# Substitutions in a minibinder against a Chloroflexota UBC domain protein

The target was a UBC core domain-containing protein from Chloroflexota, possibly a single domain of it: MSTRLKRVKAEVFDLLAPEFGTEKGRVSFDTEEGLWVCVRQLEIPRALTPDGDGRVDILLLVPSTYPQIPPDGFYCDQTLRLSGHYFVPMGFSATTGSISQQLRESGWNWYCAHSEKRQEVAARWRPHADHRKGDNLHRYLLLCLSILGTEGKRRTL

The starting design was a 73-residue minibinder: MSLSNSSSSIVSVYKALAKYLSVEDRALARLLIQIPAEKAKKEEEIIKNFKRFLENNREKYPDFDFDKALKEL

Here is the predicted structure of the unmutated complex.
């Protein structure tokens, strides 16, 4: 079992599943290499979703050097109504055959931060050997949800 | 299999192809098969997306028989 896979598994079982749901399929991950984590049925501001449902699935791609480097944004199963302040509306600039293009074609839209915001996250990223004590996928997901919450306030009528 | 909401042909093609794929491409293939987006959960959409994955990687892995694989799906 790779170091990344061991870390991702620990974070899923100890942190993500207890908070977001233990039922099968609610929180899932790549059991072979730890290359992705998916959390389904997350609540975000309704104004951000095209149908006003406010329920989304979020997919995180886990970099090969995780936990040293955080994920680069998130993927979502819906086209979100975002201002462009924090997240770049991606999917339109992806090169042929790229991971983000292939995921977009299958319904997973990529939302990455502008380079300046991404650099700020990287500069503040403080993983710990104990997966519970420092920055991890749980804290990264909460950061994404917090930013989406702010986006929702800008859109609320 | 425990991962298989997938048809046996998808699993068979993936297993044959995985021997050629990089770690990253193999993980993408698994992702497309195992965790489809909500709007793409139907088997026909999973097959469509996996066929697109095969076409996207045809030139990168010339030793694999993509034409045979596409016919089996």
């Amino acid at each position: 079992m790779s170091t990344r896979l061991k870390r991702v598994k620990a974070e899923v079982f100890d942190l993500l599943a207890p908070e977001f749901g233990t039922e099968k399929g609610r929180v899932s991950f790549d059991t072979e290499e730890g290359l992705w984590v998916c959390v389904r049925q997350l609540e975000i501001p309704r104004a951000l979703t095209p149908d006003g449902d406010g329920r989304v699935d979020i997919l995180l791609l886990v970099p090969s050097t995780y936990p040293q480097i955080p994920p680069d944004g998130f993927y979502c199963d819906q086209t979100l109504r975002l201002s462009g302040h924090y997240f770049v509306p991606m999917g339109f600039s992806a090169t042929t055959g790229s991971i983000s293009q292939q995921l977009r074609e299958s319904g997973w839209n990529w939302y990455c931060a502008h380079s300046e915001k991404r650099q700020e996250v990287a500069a503040r990223w403080r993983p710990h050997a104990d997966h519970r004590k420092g920055d991890n996928l749980h804290r990264y997901l909460l950061l994404c949800l917090s930013i989406l919450g702010t986006e929702g306030k800008r859109r609320t009528l | 299999m425990s991962l298989s909401n997938s048809s046996s042909s998808i699993v068979s093609v993936y297993k044959a192809l995985a021997k050629y794929l990089s770690v990253e491409d193999r993980a993408l293939a698994r992702l497309l098969i195992q965790i489809p987006a909500e709007k793409a959960k139907k088997e026909e959409e999973i097959i469509k997306n996996f066929k697109r994955f095969l076409e996207n990687n045809r030139e990168k892995y010339p030793d694999f028989d993509f034409d045979k694989a596409l016919k089996e799906l």

The site centred on a hydrophobic patch formed by target W36, C38 and L59 in strands and I99 and L103 in a helix. Helix 2 of the binder covered it with L28, L31 and I35, while binder V23 and R30 met an acidic target loop bearing D30, E32 and E33. From helix 3, binder N49, R52 and N56 reached target S106, E105 and Q102, respectively.

All structures and outcomes here came from computation, not from experiment. Each variant was compared with its parent, the best design up to that point.

## S4E

Predicted binding was essentially unchanged by S4E. This binder loop position made no lasting contact with the target as either serine or glutamate, and the substitution was not kept.

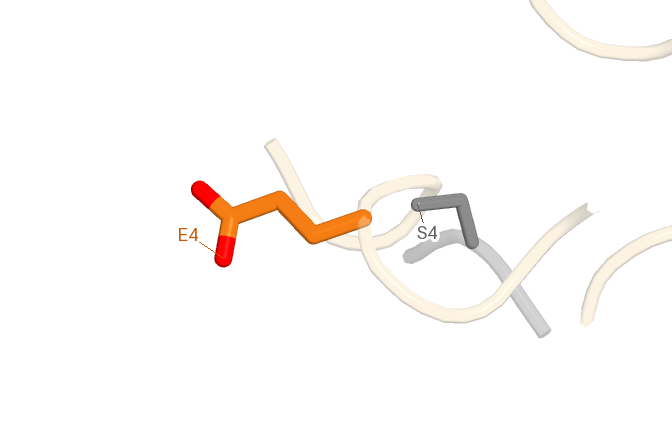
S4E, with no target residue near enough to draw; close-ups show the old side chain in gray, the new one in orange and target residues in blue. Only one of the repeated predictions is pictured each time, with dashes for its possible hydrogen bonds; the discussion ignores those that don't recur across predictions.

## R30H, A37E, N49Q and R52Q

Together, R30H, A37E, N49Q and R52Q gave a large predicted loss. In the parent, R30 formed salt bridges with target D30 and E32, as R52 did with target E105. Glutamine is neutral and histidine mostly so, making lost charge pairing a plausible cause. The variant could not be placed reliably, however, so its contacts were unknown.

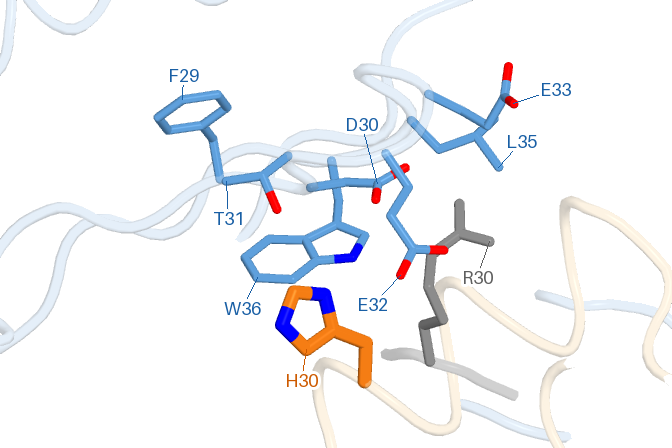
R30H beside target D30, E32, E33 and W36.

## Q34A

Q34A was predicted to impair binding. On binder helix 2, glutamine had grazed target W36, whereas alanine made no stable contact, and binder E38 now lay near the like-charged target D77. Either change may have contributed.

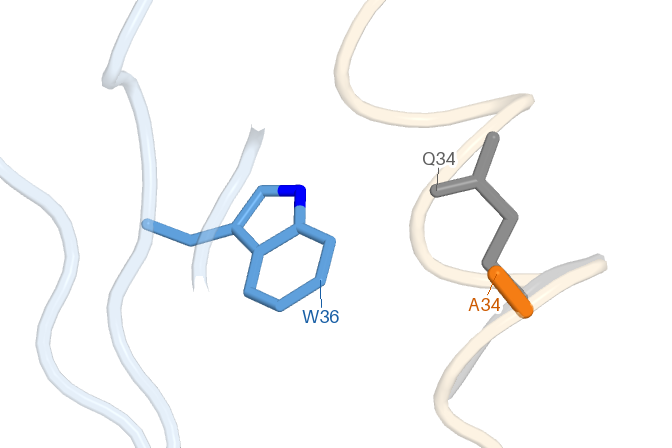
Q34A next to target W36.

## V23L, R30K, L31Q and N57F

The modelled interaction got much weaker with V23L, R30K, L31Q and N57F, and no dependable binding geometry emerged. Binder L31 had nestled against target W36, L59 and L103, where a polar amide would probably fit poorly. Lysine preserved the charge of binder R30 but not its forked hydrogen-bonding group. Neither effect was isolated.

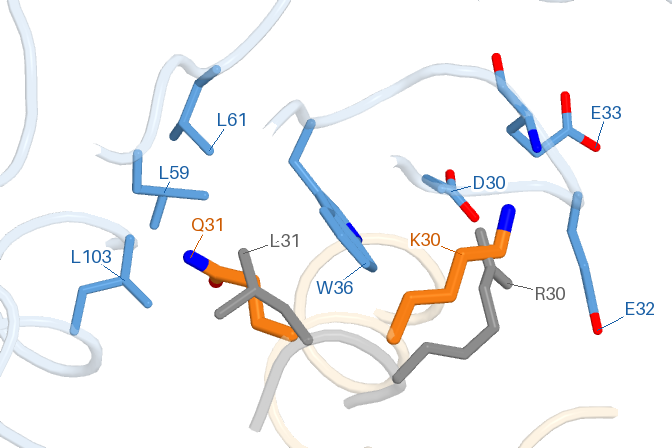
L31Q and R30K laid onto the parent's pose, with target D30, E32, W36, L59 and L103.

## A40F

A40F made little difference to predicted binding. In this binder loop, alanine had only brushed target S106, while phenylalanine rested against S106 and G107. These small residues probably offered a ring little hydrophobic surface to bury, and the starting design remained the parent.

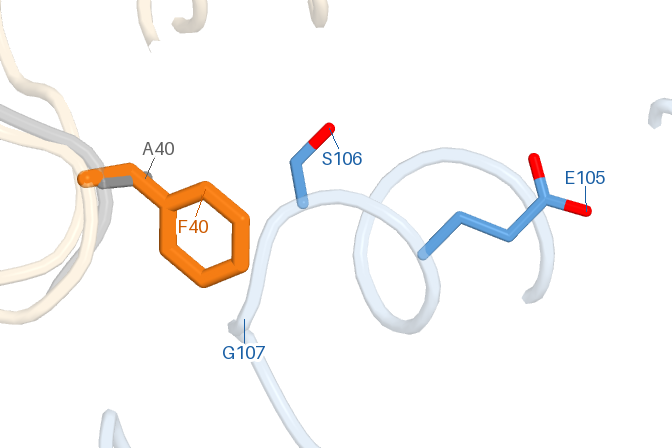
A40F near target E105, S106 and G107.

## N57M

N57M was predicted to improve binding, and this variant became the parent. Both side chains, on binder helix 3, only skimmed target Q102, so local contacts did not explain the gain.

Changes appeared along helix 2 instead. Binder Q34 settled against target W36, binder E38 hydrogen-bonded to target S28, and binder K39 formed a salt bridge with target D57. Backbone hydrogen bonds from binder I35 and P36 to target W108 and R40 disappeared, suggesting an indirect effect on how the helix sat.

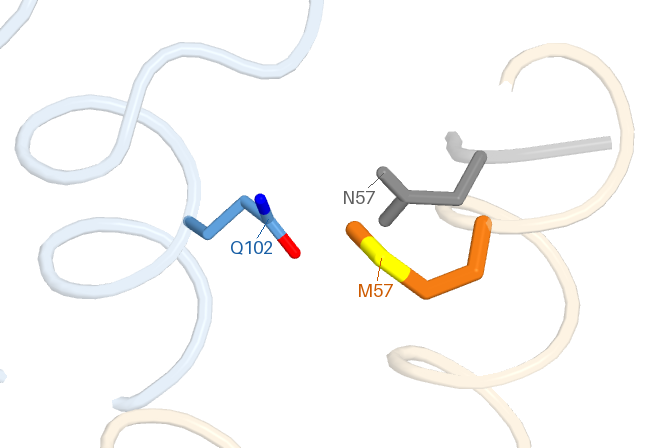
N57M beside target Q102.

## L31H, L32M, I35Q and K39H

Predicted binding was sharply reduced by L31H, L32M, I35Q and K39H, and the binder's placement became uncertain. The parent's L31 and I35 had covered the hydrophobic patch around target W36, and its K39 had paired with target D57 and D77. Polar groups on the patch and the loss of a positive charge could both have been costly.

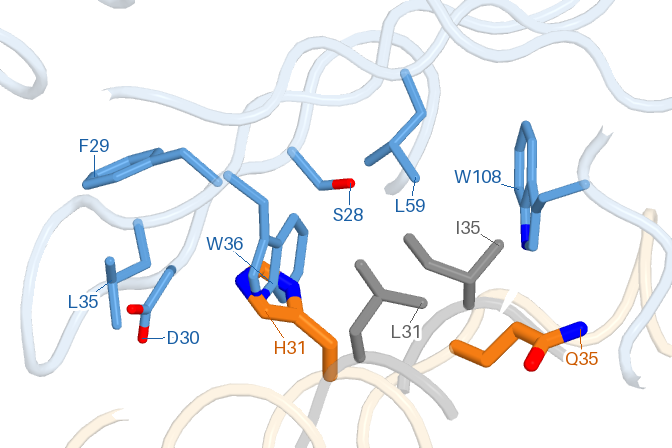
L31H and I35Q superimposed on the parent's pose, with target L35, W36, L59 and W108.

## Q34F, E38K, K39G and N56S

Combining Q34F, E38K, K39G and N56S was predicted to diminish binding. Binder F34 lost the contact with target W36, and G39 gave up the salt bridges to target D57 and D77. Binder K38 lay against target D77 instead of bonding to target S28, while binder S56 hydrogen-bonded to target Q102 in place of E105. The new lysine apparently could not offset the combined losses.

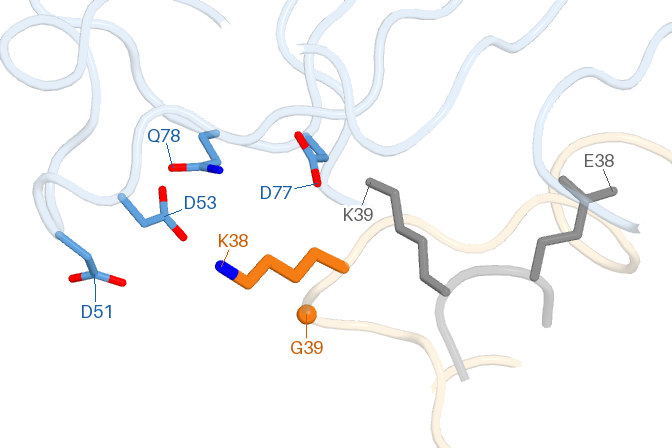
E38K and K39G near target D51, D53, D77 and Q78, with the parent laid onto the new pose.

## V23L, R26A, K39R and F53E

A large predicted loss followed V23L, R26A, K39R and F53E. Alanine could not retain the salt bridge from binder R26 to target E33. Binder F53 had scarcely met the target, so a charge there may instead have disturbed the binder's own packing. Without a trustworthy model of the complex, the cause stayed unresolved.

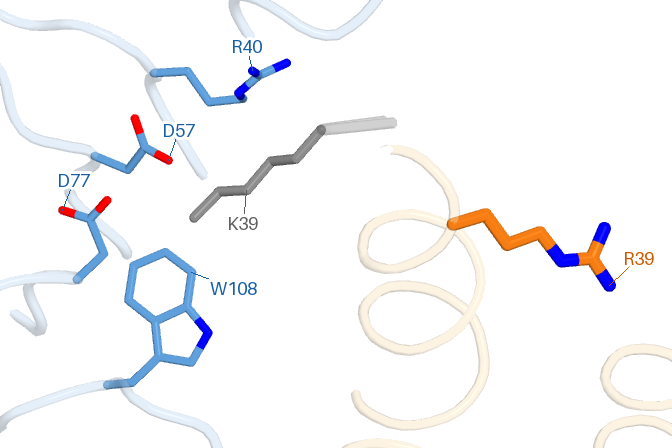
K39R overlaid on the parent's pose, with target R40, D57, D77 and W108.

## I47K

With I47K, the modelled interaction got weaker. Neither residue at this position on binder helix 3 engaged the target, yet binder Q34 and I35 lost contact with target W36 and C38, respectively. Replacing a hydrophobic side chain with a charged one may have altered how the binder's helices fitted together.

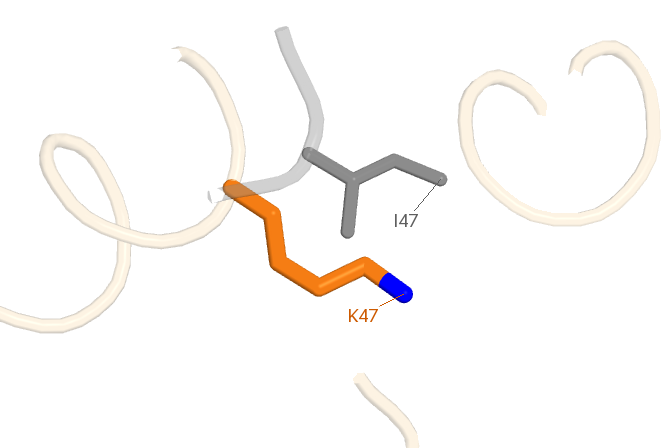
I47K, with no target residue close enough to be shown.

## A27F, R30N, K39V and M57Q

The set A27F, R30N, K39V and M57Q was predicted to impair binding severely, and it yielded no reliable pose. It removed the basic side chains that had paired with target D30, E32, D57 and D77. It also put a bulky ring where binder A27 had sat close against target L35 and W36, so crowding may have compounded the lost attraction.

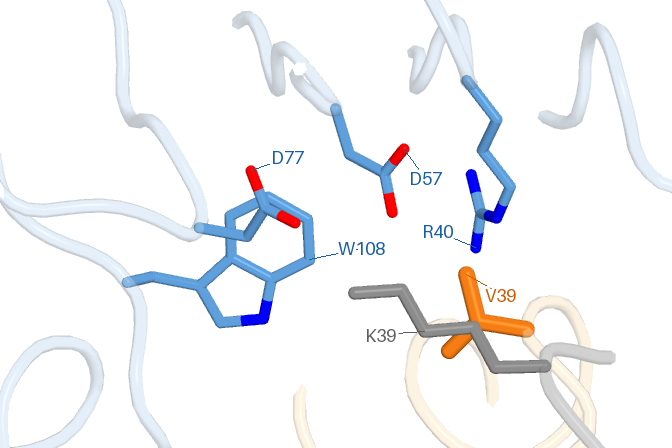
K39V with target R40, D57, D77 and W108.

## V23A

V23A alone greatly reduced predicted binding. Valine on binder helix 2 had leaned on target E33, whereas alanine made only glancing contact with target E33 and L35. Farther along the helix, binder Q34, E38 and K39 lost their interactions with target W36, S28 and D57. The branched valine may therefore have helped to seat the whole helix.

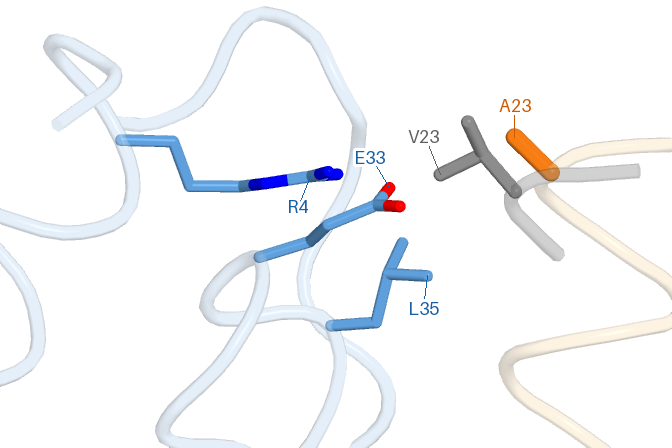
V23A near target R4, E33 and L35.

## V11I

V11I left predicted binding about where it was and was not carried forward. This position on binder helix 1 stayed out of the interface, and an added contact between binder K39 and target D57 brought no evident benefit.

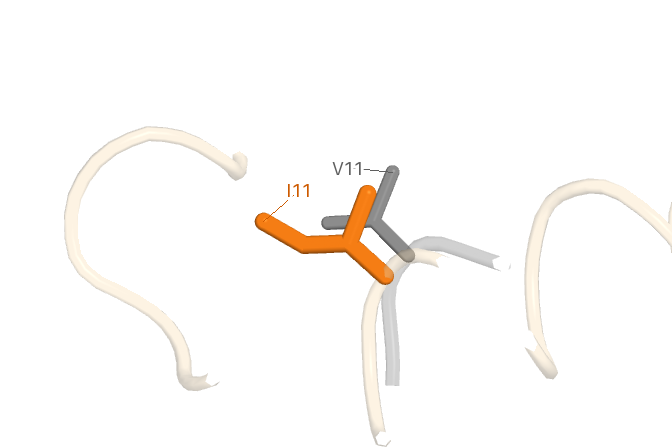
V11I, with no target residue within drawing distance.

## V23I, L31Y, K39L and F53Y

The modelled interaction became far weaker with V23I, L31Y, K39L and F53Y, leaving the binder's orientation in doubt. Tyrosine at binder position 31 may have been too large or polar for the space among target W36, L59 and L103. Leucine at binder position 39 also could not form salt bridges, so no single substitution could be blamed.

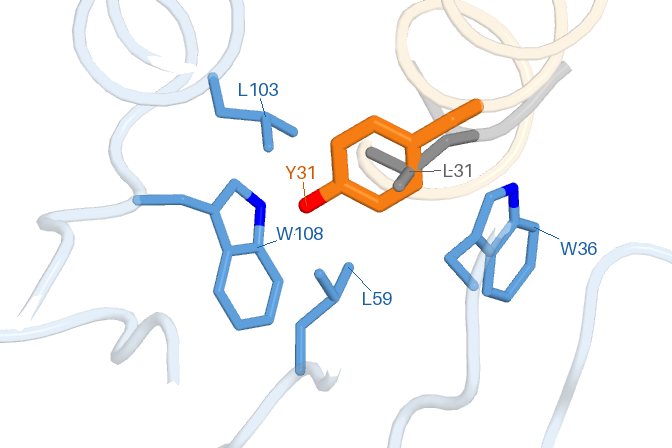
L31Y among target W36, L59, L103 and W108.

## L28V

L28V produced a large predicted loss. Leucine on binder helix 2 had spanned target I99, Q102 and L103, but valine reached only I99, and contacts from binder A27 and Q34 to target W36 were also lost. Hydrophobicity alone seemed insufficient: valine is shorter than leucine, and its branching near the backbone suits a helix less well.

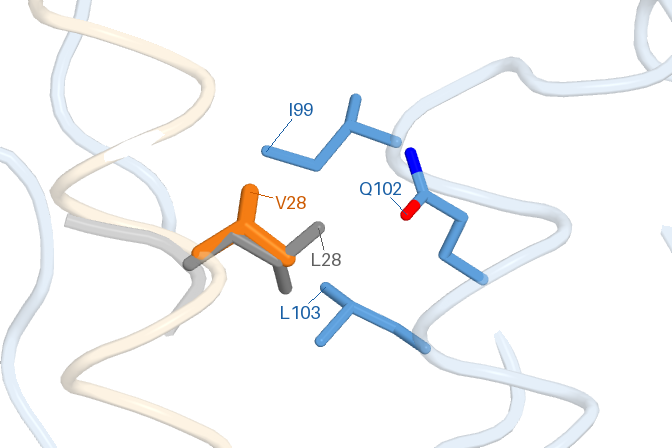
L28V facing target I99, Q102 and L103.

## S2N, S6V, A27G and F50L

S2N, S6V, A27G and F50L were together predicted to boost binding, and all were carried forward into the new parent. Binder G27 gave up alanine's contact with target L35 but kept the backbone hydrogen bond to target W36. Binder N2 just reached target K24, while V6 and L50 had no persistent target partner.

Elsewhere, binder I35 gained contact with target W108, and binder R52 and N56 gained hydrogen bonds to target S106 and Q102. Removing a methyl group may have let helix 2 settle differently, though the other substitutions could equally have been responsible.

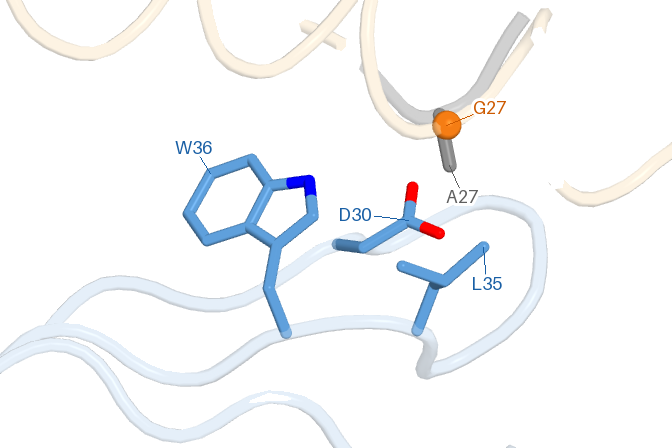
A27G beside target D30, L35 and W36.

## L3S, A16D, Q34E and E45D

Predicted binding held roughly steady with L3S, A16D, Q34E and E45D, so the parent was retained. Binder E34 lay against target W36 as the similarly shaped glutamine had, and the other positions were outside the interface. Backbone hydrogen bonds to target W108 and R40 returned while those to target T31 and W36 vanished, perhaps an even trade.

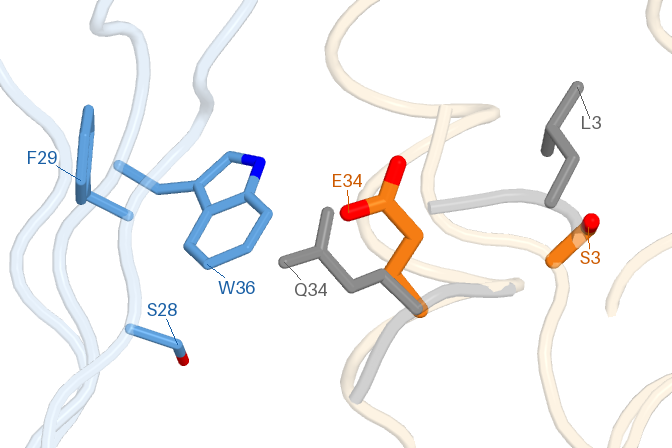
Q34E and L3S, with target S28, F29 and W36.

## S4E on the current parent

In this background, S4E again gave no appreciable predicted gain or loss and was set aside. Neither side chain in the binder loop found a stable partner on the target.

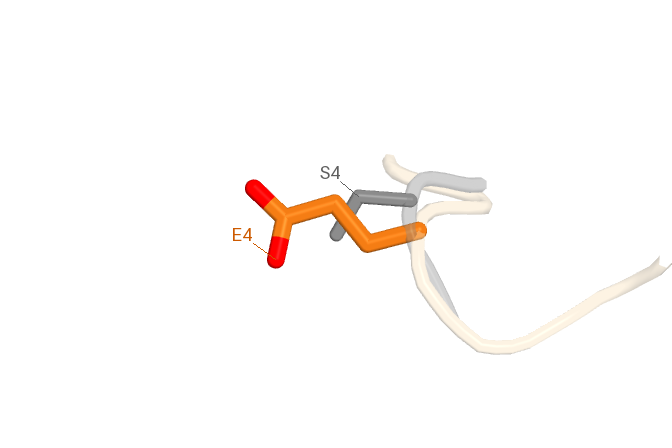
S4E, with no target residue near enough to appear.

## The best design and what the target wants

The best design carried S2N, S6V, A27G, F50L and N57M. It had a confidently modelled interface and showed a large predicted gain over the start.

Its sequence was: MNLSNVSSSIVSVYKALAKYLSVEDRGLARLLIQIPAEKAKKEEEIIKNLKRFLENMREKYPDFDFDKALKEL

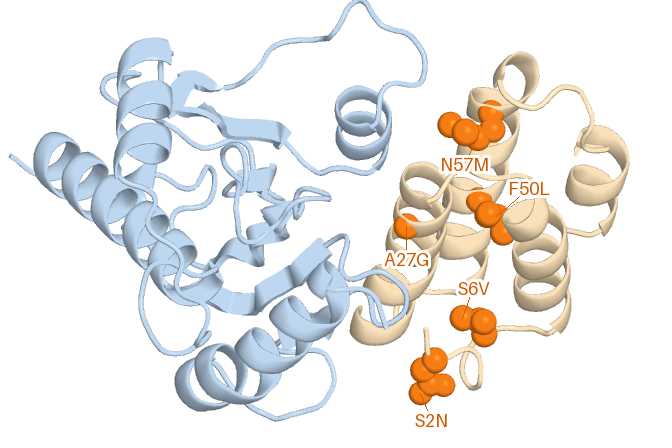
The final complex, with the target in pale blue, the binder in pale orange and side chains that differ from the start as orange spheres.

The predictions favored a hydrophobic face on binder helix 2: leucine at 28 to span target I99, Q102 and L103, leucine at 31 against target W36, L59 and L103, and isoleucine at 35 over target W36, C38 and W108. Valine at 23 supported this face from beside target E33. The evidence was most direct for binder V23 and L28, where shortening either alone caused a large predicted loss; L31 and I35 were changed only in combinations.

Around that face, the favored designs matched target acids with basic side chains, pairing binder R30 with target D30 and E32, and binder K39 with target D57. They had a small residue at binder position 27 and glutamine at 34, where glutamate also seemed tolerated. Binder E38, R52 and N56 supplied hydrogen bonds at the rim, and methionine at 57 helped despite little direct contact.

The predictions argued against trimming binder V23, L28 or Q34, and against lysine at binder position 47, even though it lay outside the interface. Less directly, they disfavored polar or bulky replacements on the hydrophobic face and removal of the positive charges facing the target's acidic residues.